How can a small helical protein hold on to a surface made mostly of small or greasy side chains, with only a few polar groups among them? It has to cover the nonpolar parts closely without leaving the polar ones short of partners. That was the problem posed by this site on an HPr domain-containing protein from Oribacterium sp. oral taxon 078. Everything said here about structures and binding came from computational predictions, with nothing measured.

The target sequence was: MFSEKASGGTKMSTLNVMIPSAAGADDFVKKASGLPFDINLSAGSRVVDAKSILGILYLGVGKILQLTAASEELPYMKNTFSDYLV

The starting binder, 77 residues long, was: NNWKKLKPKNRKLVLEIAGIIYNFIDKNGGADQVELILKRVRKELKSMGKHTEKELDEIIDVLRELVEDFVAKKAAQ

The two are predicted to dock like this:
Amino acid sequence: MFSEKASGGTKMSTLNVMIPSAAGADDFVKKASGLPFDINLSAGSRVVDAKSILGILYLGVGKILQLTAASEELPYMKNTFSDYLV
Amino acid sequence: NNWKKLKPKNRKLVLEIAGIIYNFIDKNGGADQVELILKRVRKELKSMGKHTEKELDEIIDVLRELVEDFVAKKAAQ
Repeated sequence: MFSEKASGGTKMSTLNVMIPSAAGADDFVKKASGLPFDINLSAGSRVVDAKSILGILYLGVGKILQLTAASEELPYMKNTFSDYLV
Repeated sequence: NNWKKLKPKNRKLVLEIAGIIYNFIDKNGGADQVELILKRVRKELKSMGKHTEKELDEIIDVLRELVEDFVAKKAAQ
């Protein structure tokens, strides 16, 4: 027996990003919200939905954040967030 | 008084959101971006589907008052 959900368990890929300002956060959320897959931002132990302006405001801007999604989405992540990659 | 219009659960929500916004503005600036921030907050709360349009307007009205008061006090310092 193979559990596809368990064996297809999500391999995650992480990119380093930097959002420079509140205007950047607005643009970032707009881009993230257009994606058809789950995507998270983190700073240390704090993890938030990348599609949430409140989440991004909570993490802050002007510092390196980790952008994480399923590994199969990595090309879309790189293309969508190319202006924010570090 | 817009505060009195809010249900207790929405008062707690407003204070939590205001705290996030205060800390963000204090550390990162963006005091000139208050309406942009509030527009996005409203859209996010609306997408959760737990509030009527009237409740959303009330929440945002109180948030605006709190954040603008914070910004004004910060500018006076």

On the target, helices presented Ala22, Ala23, Asp26, Ile53, Leu54, Leu57 and Tyr58, while loops supplied Ser52, Gly60 and Val61. The binder faced them with Ile17, Ile20, Phe24 and Asn28 from its first helix, Gln33 from a loop, and Leu36, Arg40, Val41 and Glu44 from its second helix. A script chose the changes, and each candidate was compared with the parent sequence, meaning the best design up to that point.

## Candidate 1: N28Y and M48W

With N28Y in the first helix and M48W in the second, the candidate ranked higher. The binder's Asn28 had touched the target's Val61 and hydrogen-bonded to its backbone. Tyr28 gave up that bond but lay against both Gly60 and Val61, plausibly because a flat ring fits well where glycine leaves the backbone exposed. Position 48 made no lasting contact as either residue. This comparison could not divide the credit, and both changes entered the parent sequence.

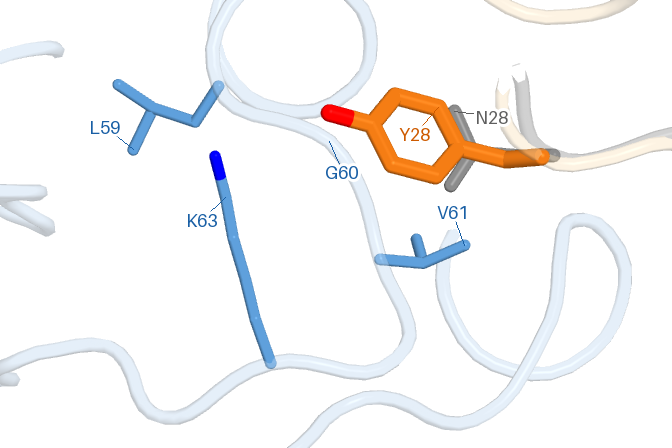
N28Y is shown near target Gly60 and Val61, with the old side chain gray, the new one orange and target residues blue. Throughout, dashed lines are the polar contacts of just the one model drawn; the description keeps to bonds found in a majority of the models.

## Candidate 2: F24V

F24V, in the first helix, made the modelled interface deteriorate sharply. The binder's Phe24 had bridged the target's Ala22, Leu57 and Val61, and with valine there the complex could no longer be placed reliably. Valine is also hydrophobic, but was probably too short to span these residues. The parent sequence stayed.

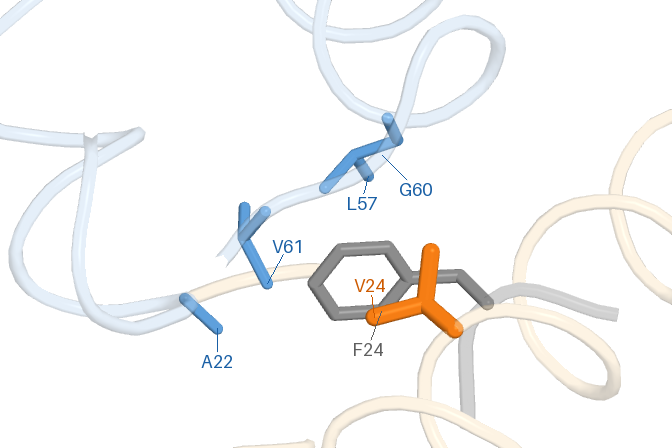
F24V is shown with target Ala22, Leu57, Gly60 and Val61.

## Candidate 3: I37M

After I37M, in the second helix, predicted binding was essentially unchanged. Both isoleucine and methionine merely grazed the target's Ala22 and Leu57, and a few neighboring contacts shifted. A flexible nonpolar chain apparently served about as well as a branched one here, and the change was not kept.

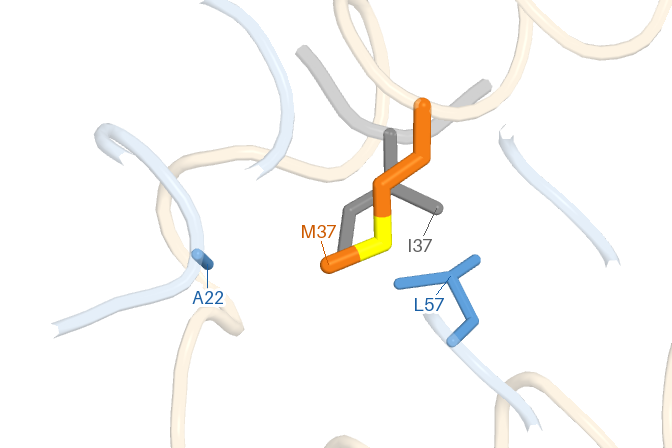
I37M is shown beside target Ala22 and Leu57.

## Candidate 4: D69A

D69A, in the third helix, was computed to be favorable. Neither aspartate nor alanine was in regular contact with the target, so the contacts offered no explanation. Alanine suits a helix better than aspartate does and may have steadied the binder, or losing a negative charge may have helped. Ala69 joined the parent sequence.

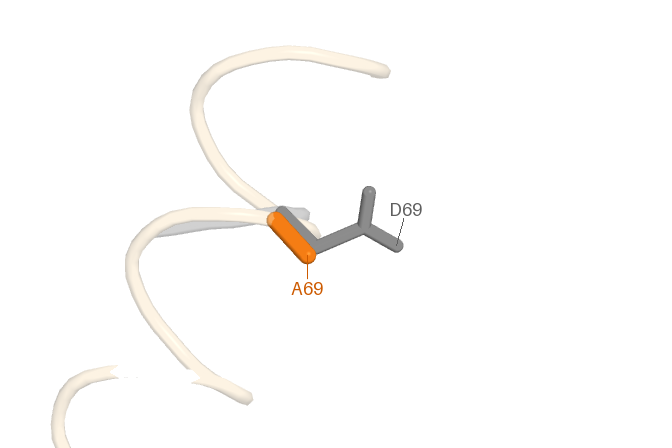
D69A is shown with no target residue close enough to be drawn.

## Candidate 5: I17Y and Y28S

Pairing I17Y with Y28S, both in the first helix, gave a candidate that ranked far lower. The binder's Tyr17 rested on the target's Leu54, as isoleucine had. Ser28, however, only brushed target Val61 and left Gly60 uncovered. Binder Glu44 also lost its contact with target Ile53 and its bond to the Leu54 backbone, although other nonpolar contacts appeared. Losing one ring or accommodating the other could have been responsible, and both changes were dropped.

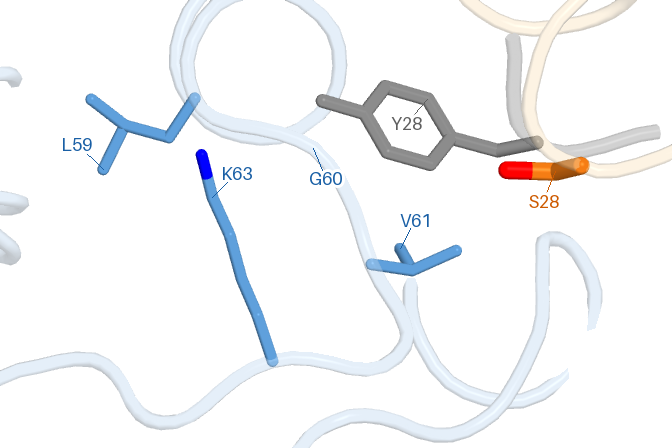
Y28S is shown near target Gly60, Val61 and Lys63.

## Candidate 6: E44D

E44D, in the second helix, greatly reduced predicted binding. The binder's Glu44 had hydrogen-bonded to the target's Ser52 and to the backbone of Ile53 and Leu54, while lying against all three. These residues mark the start of a helix, where free backbone NH groups welcome a carboxylate.

Asp44 kept the hydrogen bonds but nestled against Ser52 alone. Charge and bonding partners were therefore not enough: glutamate's extra methylene probably let it reach them comfortably while covering nonpolar surface. Glu44 was retained.

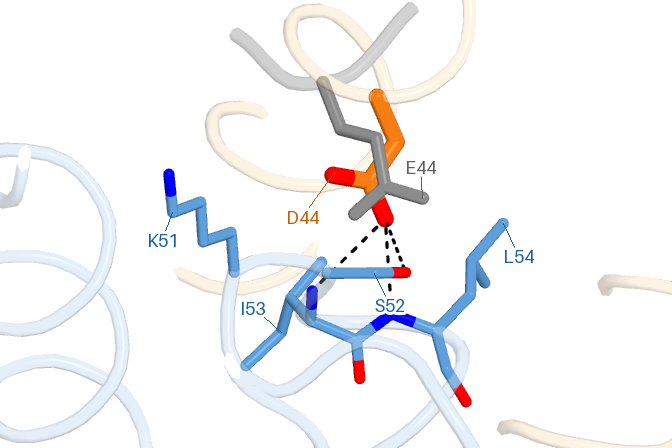
E44D is shown with target Lys51, Ser52, Ile53 and Leu54.

## Candidate 7: L36H

The candidate carrying L36H, in the second helix, ranked about level with the parent sequence. The binder's Leu36 had leaned on the target's Ala23 and Asp26. Histidine made only a glancing contact with Asp26, while binder Gln33 picked up Ala23. The leucine's contacts thus seemed dispensable, but with nothing gained, it stayed.

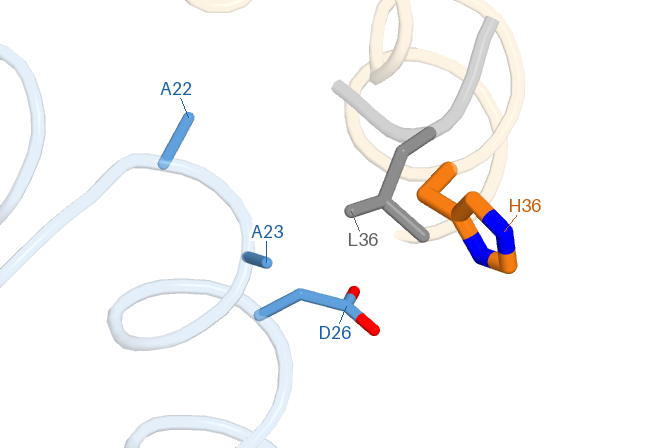
L36H is shown near target Ala22, Ala23 and Asp26.

## Candidate 8: I20M

I20M, in the first helix, proved inferior by the score. The binder's Ile20 had sat against the target's Leu57, whereas methionine settled on Leu54, which binder Ile17 already covered. The compact, branched isoleucine was probably better shaped to hold Leu57 alongside binder Phe24, and it remained in place.

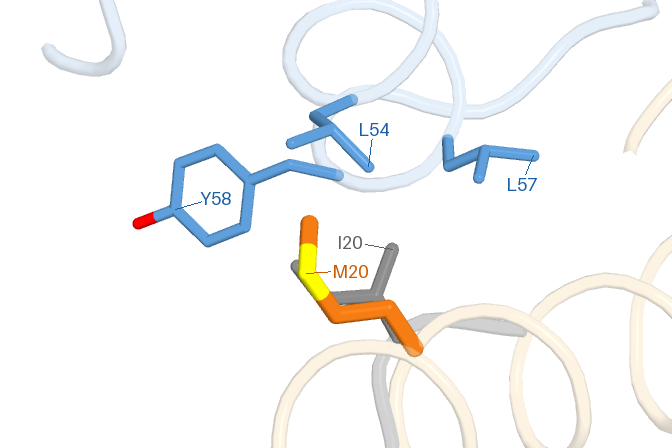
I20M is shown with target Leu54, Leu57 and Tyr58.

## Candidate 9: F24W and I37T

Together, F24W and I37T were computed to be strongly unfavorable. The binder's Trp24 kept the phenylalanine's contacts with target Ala22, Leu57, Gly60 and Val61, and added Ala25. In the second helix, Thr37 touched target Leu57 where isoleucine had touched Ala22. Binder Gln33 and Leu36 lost their hold on target Ala22 and Ala23, respectively.

The larger ring may have pushed its neighbors away, or threonine's hydroxyl may have been ill suited to nonpolar surroundings. The effects could not be separated, and neither change was kept.

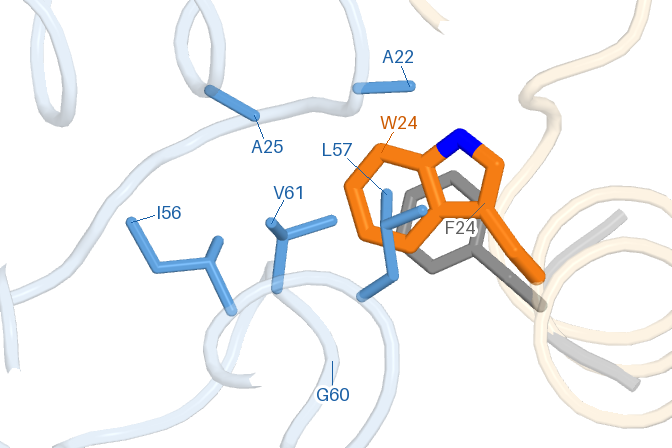
F24W is shown among target Ala22, Ala25, Leu57, Gly60 and Val61.

## Candidate 10: L36F

L36F lowered the ranking. The binder's Phe36 had no consistent target contact, giving up leucine's contacts with target Ala23 and Asp26, while binder Gln33 again reached Ala23. Histidine had lost nearly as much without penalty, so the contacts did not fully explain this result. Perhaps the larger, more hydrophobic ring was harder to accommodate. Leu36 was retained.

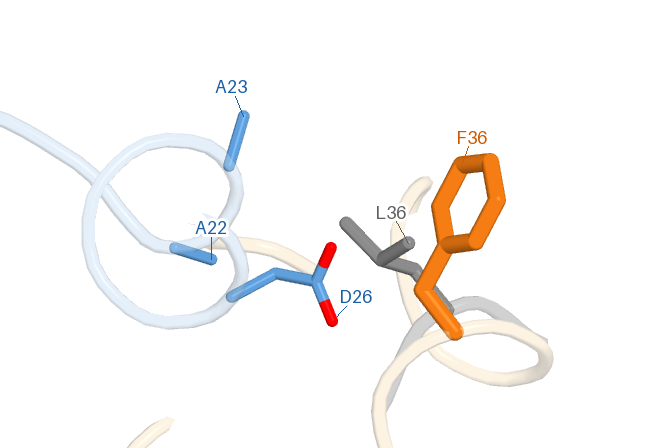
L36F is shown beside target Ala22, Ala23 and Asp26.

## Candidate 11: Y28N

When Y28N restored the starting residue, the modelled interface deteriorated. The binder's Asn28 recovered its hydrogen bond to the backbone of target Val61 and still touched that residue, but lost Gly60. Because Trp48 and Ala69 remained, this isolated the value of tyrosine. Broad contact with the loop appeared to be worth more than the hydrogen bond, and Tyr28 stayed.

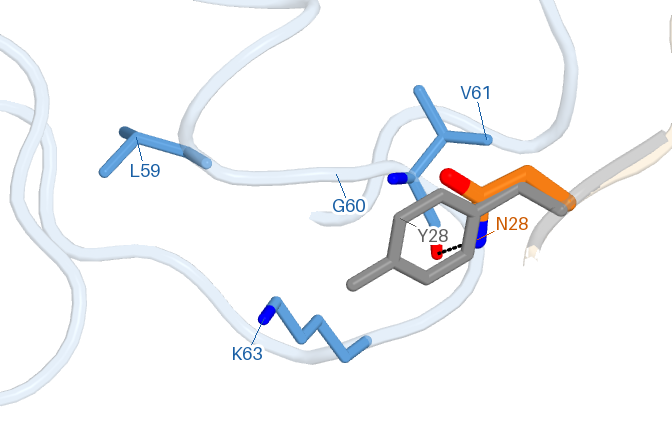
Y28N is shown near target Gly60, Val61 and Lys63.

## Candidate 12: R40S

With R40S, in the second helix, predicted binding improved. The binder's Arg40 had formed a salt bridge with the target's Asp26 and touched Ile53. Serine hydrogen-bonded to Asp26 and kept the Ile53 contact, while neighboring binder Val41 now met target Leu54.

An exposed salt bridge can be worth little once the costs of shedding water and restraining a long side chain are paid. Serine may have satisfied the aspartate more cheaply and allowed the helix to sit closer. Ser40 became part of the parent sequence.

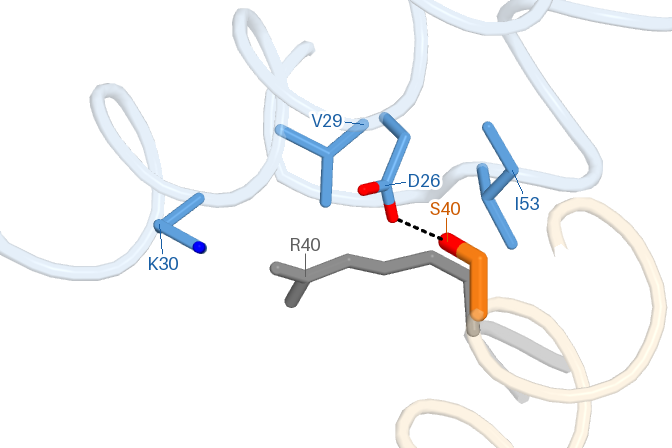
R40S is shown with target Asp26, Val29, Lys30 and Ile53.

## Candidate 13: F24V and S40D

The combination of F24V and S40D ranked much lower. No dependable binding arrangement emerged to compare with the parent sequence, in which binder Phe24 covered target Ala22, Leu57 and Val61, and binder Ser40 bonded to target Asp26. An aspartate facing Asp26 might be repelled, but F24V alone had already caused such a collapse, so S40D could not be judged separately. Both were discarded.

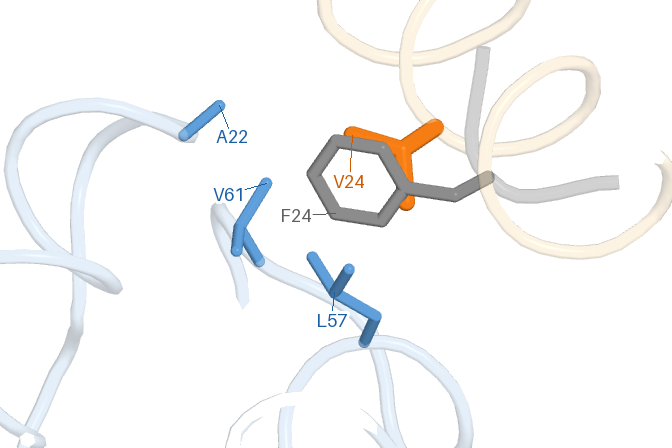
F24V is shown beside target Ala22, Leu57 and Val61.

## Candidate 14: F24L

F24L was markedly inferior by the score. The binder's Leu24 still reached the target's Leu57 and Val61, but missed Ala22. Binder Gln33 gained contact with target Ala23, including a backbone hydrogen bond, while binder Glu44 lost its bond to the backbone of target Leu54. As with valine, an aliphatic side chain seemed unable to fill the space spanned by the phenyl ring. Phe24 stayed.

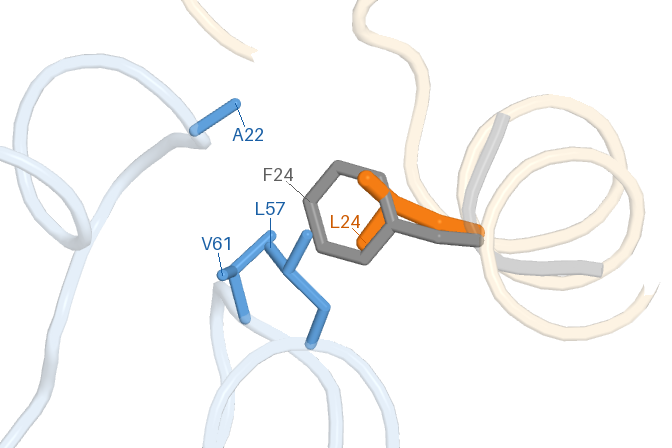
F24L is shown with target Ala22, Leu57 and Val61.

## Candidate 15: E44R

E44R caused a steep fall in predicted binding. The binder's Glu44 had engaged target Ser52, Ile53 and Leu54, but with arginine the prediction settled on no trustworthy complex. Arginine is long, positive and a hydrogen-bond donor, so it was presumably a poor partner for backbone NH groups that need an acceptor. The parent sequence was kept.

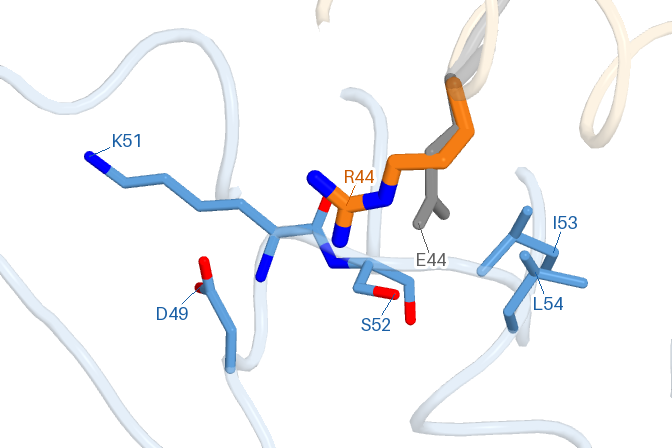
E44R, with the variant laid onto the earlier design's pose, is shown near target Ser52, Ile53 and Leu54.

## Candidate 16: Q33W and E44W

Introducing Q33W in the loop and E44W in the second helix was computed to be highly unfavorable. The binder's Gln33 had touched target Ala22, and its Glu44 had bonded to target Ser52 and the adjoining backbone. With two tryptophans, the binder's position became uncertain. Losing the carboxylate was a likely cause, given the other results at position 44, though bulk at position 33 may have contributed. Neither change was adopted.

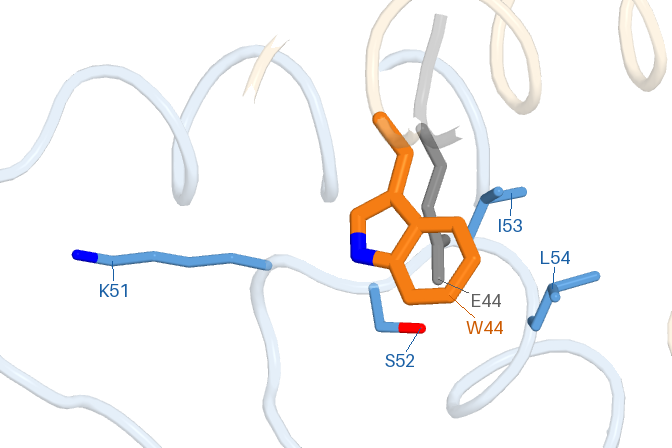
E44W is shown with target Lys51, Ser52, Ile53 and Leu54.

## Candidate 17: I20F and E44I

With I20F and E44I, the modelled interface deteriorated severely. No reliable arrangement was found to replace the one in which binder Ile20 met target Leu57 and binder Glu44 met target Ser52, Ile53 and Leu54. Isoleucine's side chain cannot form glutamate's hydrogen bonds, and phenylalanine might have crowded binder Phe24, but their contributions remained unresolved. Both changes were left behind.

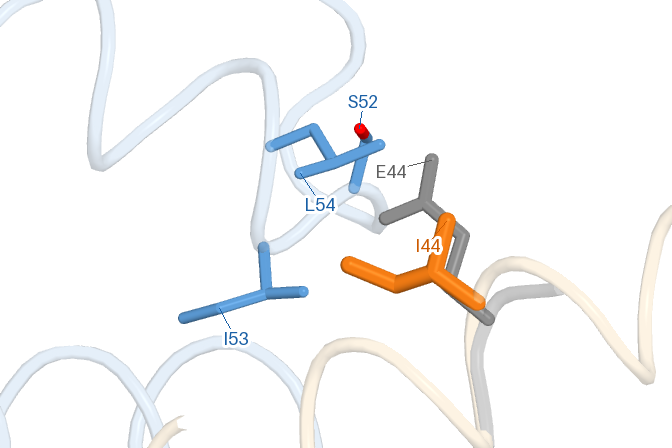
E44I, with the variant laid onto the earlier design's pose, is shown beside target Ser52, Ile53 and Leu54.

## What the predictions favored

The best design was candidate 12, carrying N28Y, R40S, M48W and D69A. It ranked far higher than the starting binder, and its interface was predicted with confidence.

Its sequence was: NNWKKLKPKNRKLVLEIAGIIYNFIDKYGGADQVELILKSVRKELKSWGKHTEKELDEIIDVLRELVEAFVAKKAAQ

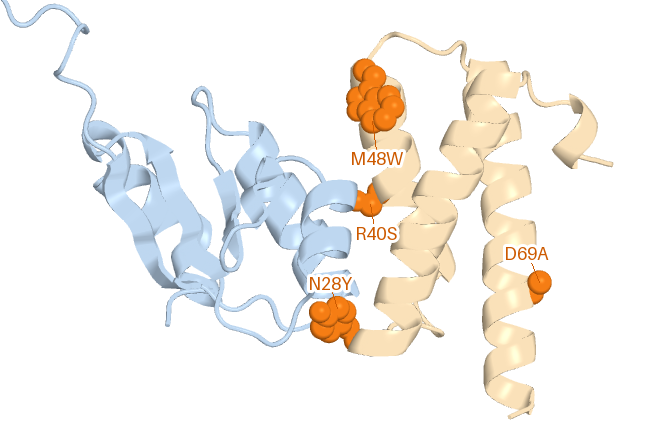
The whole final complex is shown with the target pale blue, the binder pale orange and the side chains that differ from the start as orange spheres.

Above all, the predictions favored two binder residues: phenylalanine at position 24, spanning target Ala22, Leu57 and Val61, and glutamate at position 44, reaching target Ser52 and the backbone of Ile53 and Leu54. Around them, they preferred a branched isoleucine at 20 against target Leu57, a tyrosine ring at 28 over target Gly60 and Val61, and a small hydrogen-bonding serine at 40 facing target Asp26.

Binder Ile17 and Val41 added nonpolar cover on target Leu54, though neither was tested alone. Position 36 tolerated histidine, and position 37 methionine. Away from the interface, alanine was favored at 69, while the value of Trp48 remained unknown.

The changes to avoid, by these predictions, were smaller aliphatic residues at 24, a shorter acid or a positive charge at 44, methionine at 20 and phenylalanine at 36. Nor did they reward a backbone hydrogen bond at 28 or a salt bridge at 40 over side chains that appeared to fit the surface better.